# Nanobody replacements against a bacterial DUF3997 domain-containing protein

Target, a bacterial DUF3997 domain-containing protein: MRIPSRAVILAGIFALSGCGNPDKLWEDGNYRVYKRPNSREIIMGYHFGDGGVLGLSEPTVTAAGANARHVVFQVNTSSNYYIVREAAGEGTTLGPFDDKEFENIRRQHSLPPFDWHLRQ

Starting nanobody, numbered sequentially along the chain: QVQLVESGGGLVQAGGSLRLSCAASGFTLLNNLVRWYRQAPGKEREWVAAILVGSGSTYYADSVKGRFTISRDNAKNTVYLQMNSLKPEDTAVYYCNVLKLEGYKIVGSYWGQGTQVTVSA

Computed backbone of the complex, before any changes:
């Protein structure tokens, strides 16, 4: 088990080290895609302040995007999710959706496009 | 019906202690994330402490580490915040928050009404 000052991915929460988020691949407000050093794990997280981060996905996040009302992200190129943003705090997560269903949901809810993709 | 009720606030002198309670009804706290936040007048709400009720894992904001302890009593469906070595800057309304989790997904967020803590010099 990791020491408390390092990021630990447990059932929906982890804390980052005092270096902040050295491998942020994408961010919009408090929503961030992280890659840990020495790990292939890339996850969506929510930074709720003072080093507290809530993990919101299993690895591997392969795309992300956001607008004022929603955050979207994709896990393993095939599982799509959206988050309904709240004015303060964490929004609820909906998914997984395959690509076909997600296209319909994107139109229905005016979800943003993915504006970041993981390069492989 | 989901309810969260905070209690245990009050007026205390600097250096003193208080224990806040957050009692849940209408759902179990088990397997969910419970957090304490606080908000002083004219300031943004800030995170204080968190507990994953299932595992018992705890997390603290730097400003309260070593002084505050978050804990649980699963039989009473209640989470506590023990606040020691209180300072005037700890004066705030303290709120209990529960994030309802299904794996990594947040499927609900619930707030209590808050309890006032006032620390006099």
């Amino acid at each position: 088990m990791r020491i408390p000052s390092r990021a630990v991915i447990l059932a929906g929460i982890f804390a980052l080290s005092g270096c902040g988020n050295p491998d942020k691949l994408w961010e919009d407000g408090n929503y961030r895609v992280y890659k840990r050093p020495n790990s292939r794990e890339i996850i969506m997280g929510y930074h709720f302040g003072d080093g507290g981060v809530l993990g919101l996905s299993e690895p591997t996040v392969t795309a992300a995007g956001a607008n004022a009302r929603h955050v979207v992200f994709q896990v393993n190129t095939s599982s799509n999710y959206y988050i309904v943003r709240e004015a303060a705090g964490e929004g609820t997560t909906l998914g997984p959706f395959d690509d076909k269903e997600f296209e319909n949901i994107r139109r229905q809810h005016s979800l943003p496009p993915f504006d970041w993709h993981l390069r492989q | 019906q989901v309810q969260l009720v905070e209690s245990g606030g009050g007026l205390v002198q600097a250096g003193g202690s208080l224990r806040l309670s957050c009692a849940a009804s209408g759902f179990t706290l088990l397997n969910n994330l419970v957090r304490w936040y606080r908000q002083a007048p004219g300031k943004e709400r800030e995170w204080v402490a968190a507990i994953l009720v299932g595992s018992g894992s705890t997390y603290y904001a730097d400003s309260v580490k070593g002084r505050f302890t978050i804990s649980r009593d699963n039989a009473k469906n209640t989470v506590y915040l023990q606040m020691n070595s209180l300072k005037p800057e700890d004066t705030a309304v303290y709120y209990c928050n529960v994030l309802k989790l299904e794996g990594y997904k947040i499927v609900g967020s619930y707030w209590g009404q808050g309890t006032q803590v006032t620390v006099s010099a």

All structures and binding effects were predicted from modelled interfaces rather than measured.

## L to I at position 52

Binder L52, in CDR2, grazed target A11 and I13. The binder with I was a weaker predicted hit than the working design, which remained the starting sequence. I52 kept no steady contact and the pose shifted, with binder L33 and Y59 leaving target I13 for F48. Branching near the backbone may have suited this site poorly.

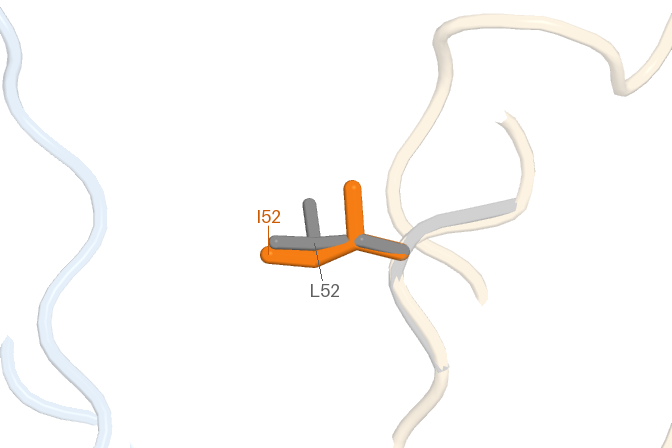
L to I at position 52, with the old binder laid onto the new pose (old side chains gray, new orange and target residues blue throughout, though no target residue is close enough to appear here). Each close-up shows one of several predicted models, with close polar atoms joined by dashes; the text follows the consensus of the predictions, so the two can differ.

## S to T at position 57

Binder S57, in CDR2, had no steady target contact. Judged against the working design, the variant's modelled hold was neither firmer nor looser, and S was retained. T57 was equally unengaged, so its extra methyl group probably mattered little.

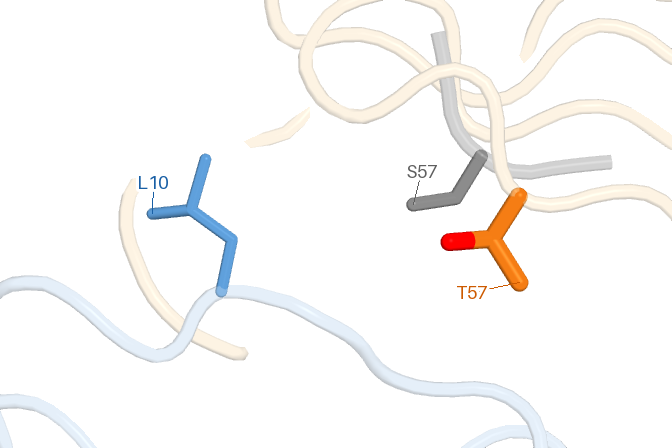
S to T at position 57, with target L10.

## Y to G at position 104

Binder Y104, in CDR3, lay against target L56, S57 and E58. The G variant was expected to bind far more weakly than the working design and was discarded. It could not be placed reliably, presumably because the ring had supplied an important packing surface.

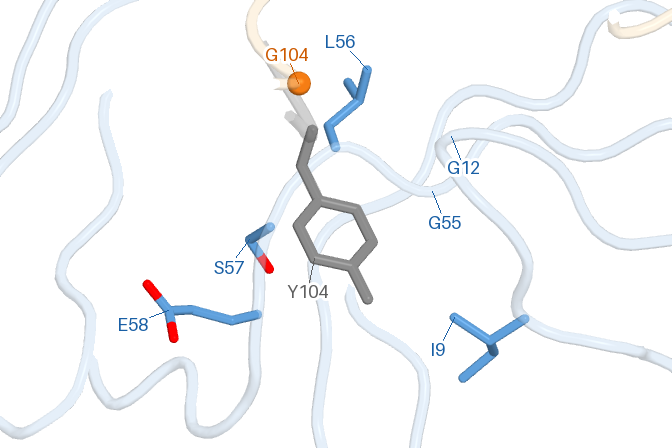
Y to G at position 104, laid onto the earlier pose near target L56, S57 and E58.

## G to V at position 108

Binder G108, in CDR3, brushed target T92. The binder with V was a much weaker predicted hit and was dropped. Its placement was uncertain. The slight original contact did not explain this, but the loop may have needed glycine's small size or backbone freedom.

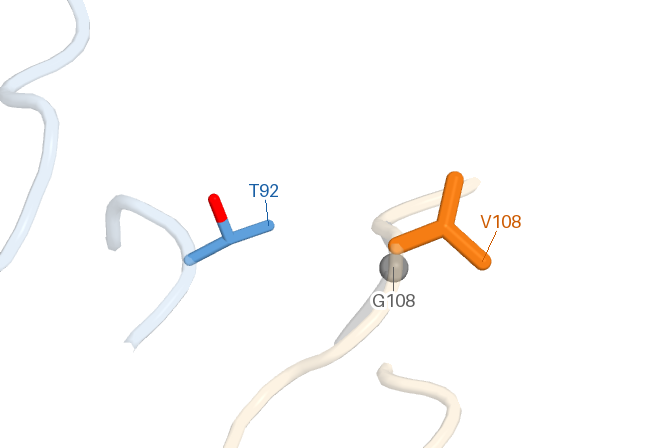
G to V at position 108, laid onto the earlier pose near target T92.

## Y to H at position 104 and I to L at position 106

Binder Y104 met target L56, S57 and E58, while binder I106 rested on target L54, L56, E90 and T92 and formed a backbone hydrogen bond with T93. The variant's computed hold was far looser than the working design's, and neither replacement was kept. No dependable pose emerged. The smaller ring, the altered branching or both could have disturbed the fit.

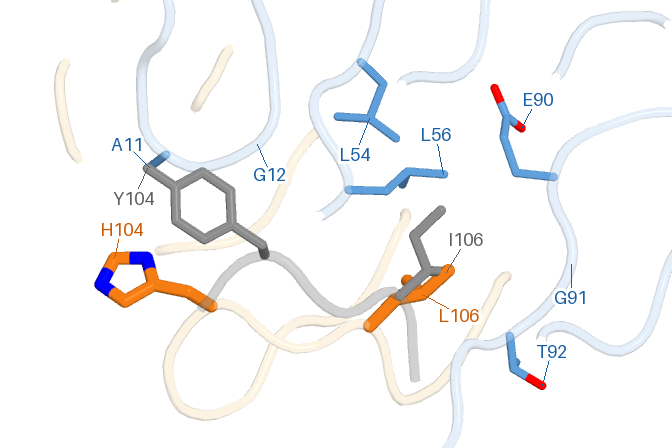
Y to H at position 104 and I to L at position 106, laid onto the earlier pose near target A11, L54, L56 and E90.

## L to G at position 99

Binder L99, in CDR3, made light contact with target L54 and E90. The G variant was predicted to bind much more weakly, so L stayed. The model found no convincing arrangement, suggesting that leucine supported the loop more than its light contacts implied.

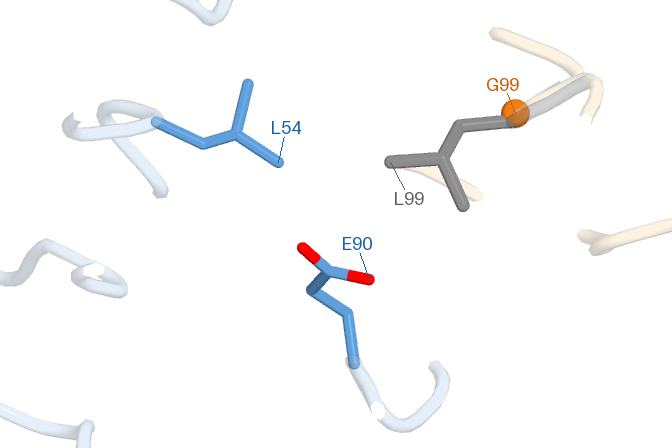
L to G at position 99, laid onto the earlier pose near target L54 and E90.

## Y to F at position 104 and K to R at position 105

Binder Y104 covered target L56, S57 and E58. Binder K105 lay along target Y81 and T93 and hydrogen-bonded to the G95 backbone. The binder with both replacements was a far weaker predicted hit and was set aside. Although aromaticity and charge were preserved, its pose was unresolved. The missing hydroxyl and the bulkier charged group could not be assessed separately.

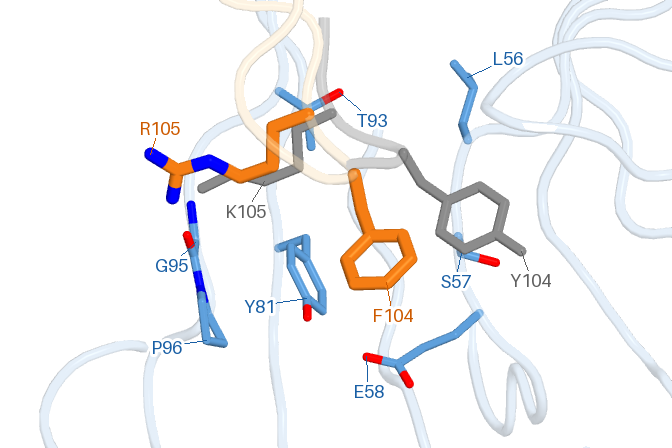
Y to F at position 104 and K to R at position 105, laid onto the earlier pose near target L56, E58, T93 and G95.

## L to R at position 33

Binder L33, in CDR1, sat against target I13 and L54. The R variant's modelled hold was much looser than the working design's, and L was retained. No reliable complex was obtained, plausibly because burying a charge between these nonpolar side chains was costly.

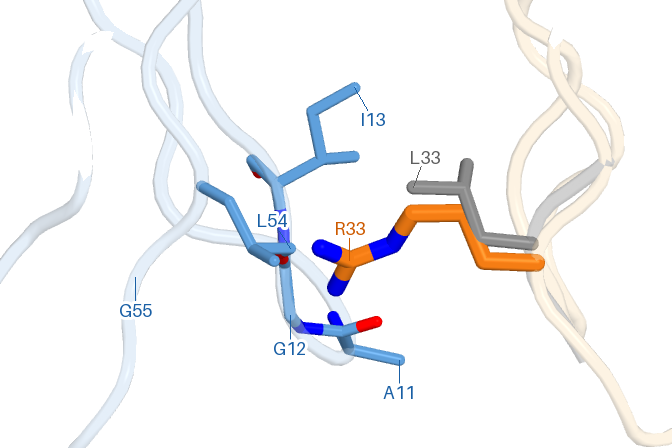
L to R at position 33, laid onto the earlier pose near target I13 and L54.

## L to M at position 33 and V to I at position 107

Binder L33 contacted target I13 and L54, and binder V107, in CDR3, skimmed target T92. Binding was expected to be on par with the working design, which stayed unchanged. M33 and I107 reproduced those contacts, and binder Y104 also reached target I9. Keeping both positions hydrophobic apparently preserved the fit.

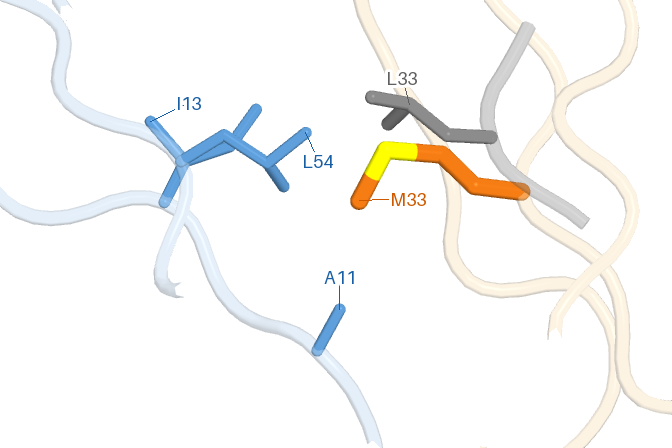
L to M at position 33, with target A11, I13 and L54.

## K to F at position 105

Binder K105 touched target Y81 and T93 and hydrogen-bonded to the G95 backbone. The binder with F was a much weaker predicted hit and was not kept. It lacked a trustworthy pose, perhaps because a rigid ring offered neither lysine's flexible reach nor its hydrogen-bond donor.

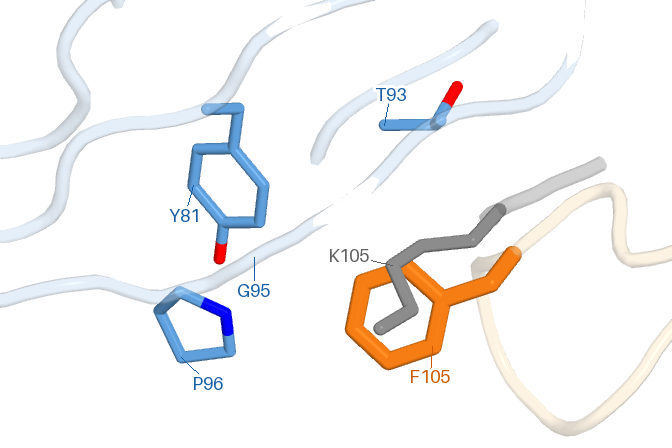
K to F at position 105, laid onto the earlier pose near target Y81, T93 and G95.

## L to P at position 101

Binder L101, in CDR3, only grazed target A11. Judged against the working design, the variant's computed hold was far looser, so L remained. Its position on the target was uncertain. Proline restricts the backbone and removes an amide hydrogen, which may have distorted the loop.

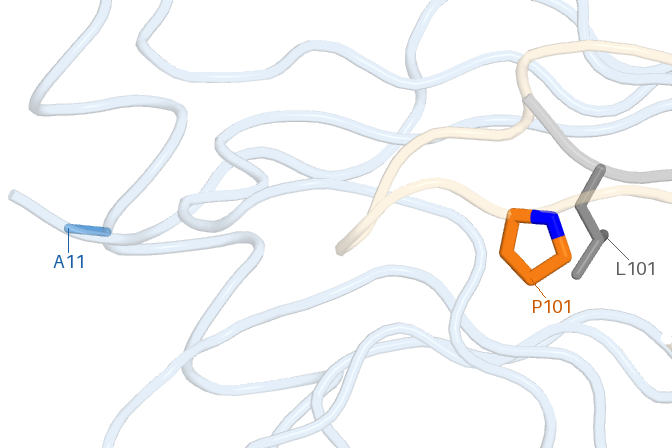
L to P at position 101, with target A11.

## N to D at position 31 and L to M at position 52

Binder N31, in CDR1, had no steady target contact, and binder L52 brushed target A11 and I13. The variant was predicted to bind more strongly and became the working design, carrying both replacements forward. D31 remained unengaged, M52 lightly touched target A11, and binder Y104 gained contact with target I9. These small changes did not clearly explain the gain, and neither replacement could be credited alone.

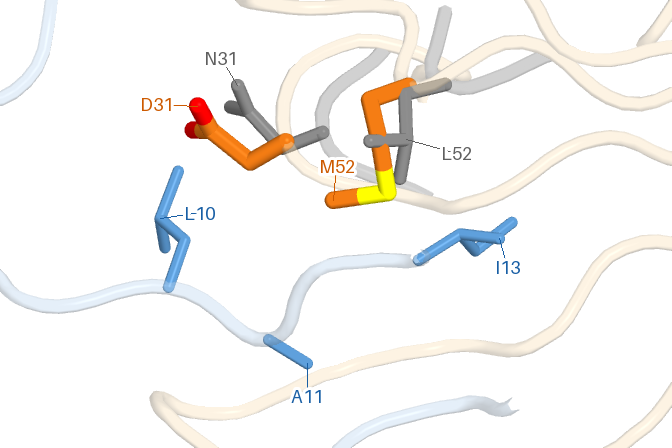
L to M at position 52 and N to D at position 31, with target L10, A11 and I13.

## G to W at position 103

In the new working design, binder G103 in CDR3 formed a backbone hydrogen bond with target A11. The binder with W was a far weaker predicted hit and was discarded. It could not be positioned with confidence. A side chain here probably obstructed the close approach of the backbones or strained the loop.

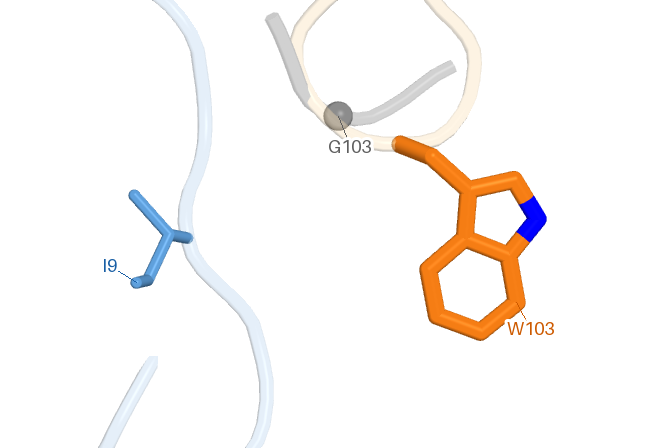
G to W at position 103, laid onto the earlier pose near target I9.

## G to L at position 103

This design also replaced binder G103, the backbone partner of target A11. The variant's modelled hold was much looser than the working design's, and G stayed. L103 touched target A7, but the hydrogen bond disappeared and binder Y104 lost target I9 and A11. As with tryptophan, added bulk seemed incompatible with the loop's fit.

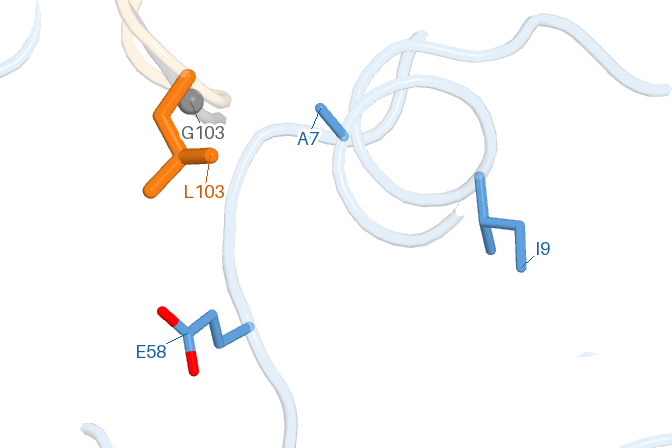
G to L at position 103, with target A7, I9 and E58.

## K to Q at position 105

Binder K105 had lain beside target T93 and hydrogen-bonded to the G95 backbone. The Q variant was expected to bind far more weakly and was dropped. No dependable pose was found, although glutamine can donate hydrogen bonds. Together with the other designs at this position, this suggested a need for lysine's particular combination of length, shape and charge.

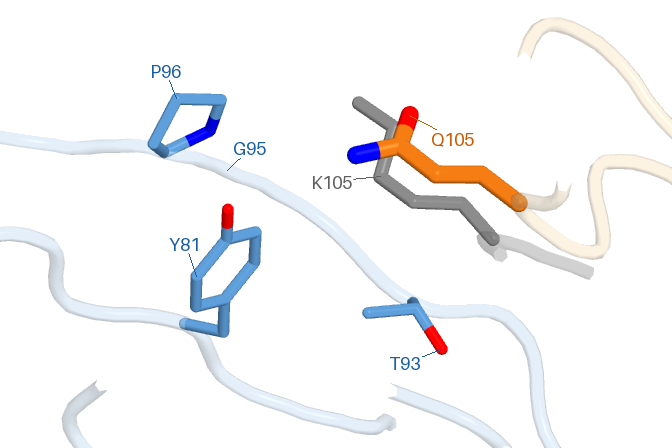
K to Q at position 105, laid onto the earlier pose near target Y81, T93 and G95.

## I to V at position 106

Binder I106 rested on target L54, L56 and E90, with its backbone hydrogen-bonded to T93. The binder with V was a much weaker predicted hit, so I was retained. Its placement was unresolved. Removing just one carbon may have underfilled a site closely matched to isoleucine.

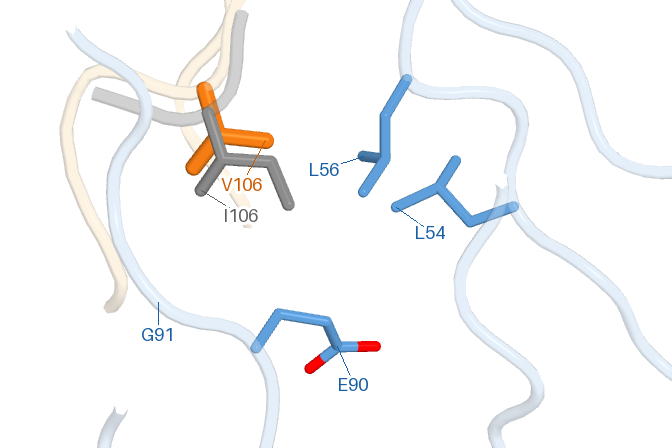
I to V at position 106, laid onto the earlier pose near target L54, L56 and E90.

## Y to L at position 59

Binder Y59, in CDR2, lay against target I13 and hydrogen-bonded to its backbone. The L variant's computed hold was firmer, and it became the working design. L59 gave up the hydrogen bond but contacted target I13, F14 and A15. Binder W47, A50 and M52 also gained contacts with target G52, F48 and I13, respectively. The smaller nonpolar side chain probably let this face settle more closely against the target's hydrophobic strands.

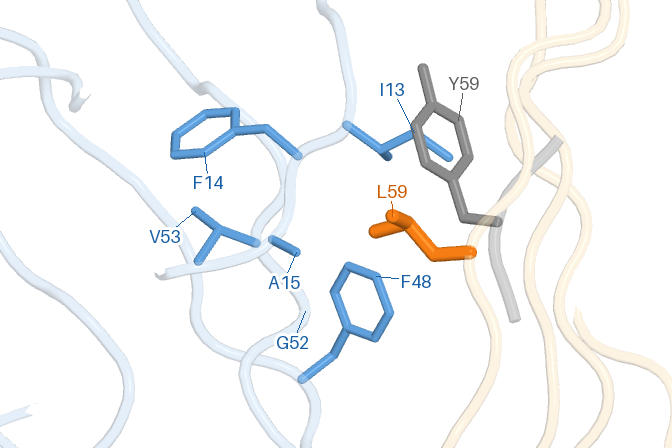
Y to L at position 59, with target I13, F14, A15, F48, G52 and V53.

## Final design and target preferences

The best design carried N to D at position 31, L to M at position 52 and Y to L at position 59. It had a confidently modelled interface and was predicted to bind far better than the start.

Final sequence: QVQLVESGGGLVQAGGSLRLSCAASGFTLLDNLVRWYRQAPGKEREWVAAIMVGSGSTLYADSVKGRFTISRDNAKNTVYLQMNSLKPEDTAVYYCNVLKLEGYKIVGSYWGQGTQVTVSA

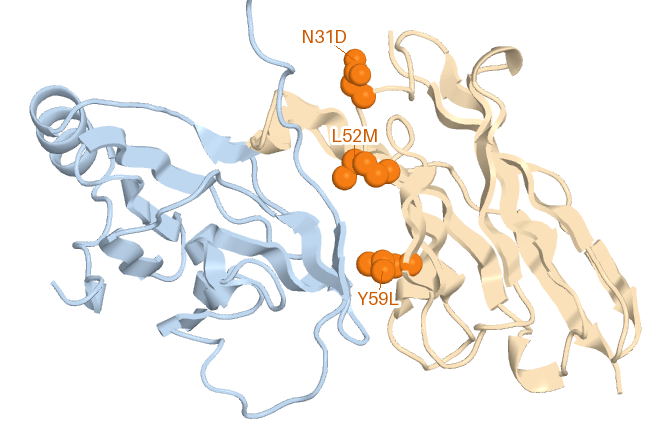
The final complex, with the target pale blue, the binder pale orange and side chains differing from the start as orange spheres.

The predictions favored keeping the binder's CDR3 intact. This meant glycine at 103 for close approach to target A11, tyrosine at 104 against target L10, A11 and L56 to E58, lysine at 105 reaching the target G95 backbone, and isoleucine at 106 against target L54, L56 and E90. Binder L99, L101 and G108 also appeared important despite their modest contacts.

Elsewhere, the predictions favored nonpolar binder side chains against the target's hydrophobic strands: leucine at 59 over I13 to A15, and leucine or possibly methionine at 33 against I13 and L54. Methionine at 52 was favored only as tested, alongside aspartate at 31. Binder W47 and A50 against target F48, and the salt bridge from binder R35 to target E90, contributed to the modelled interface but were never varied.

The predictions disfavored arginine at binder position 33, isoleucine at 52, proline at 101, bulk at either CDR3 glycine, and every replacement tried at 104 to 106, even chemically conservative ones.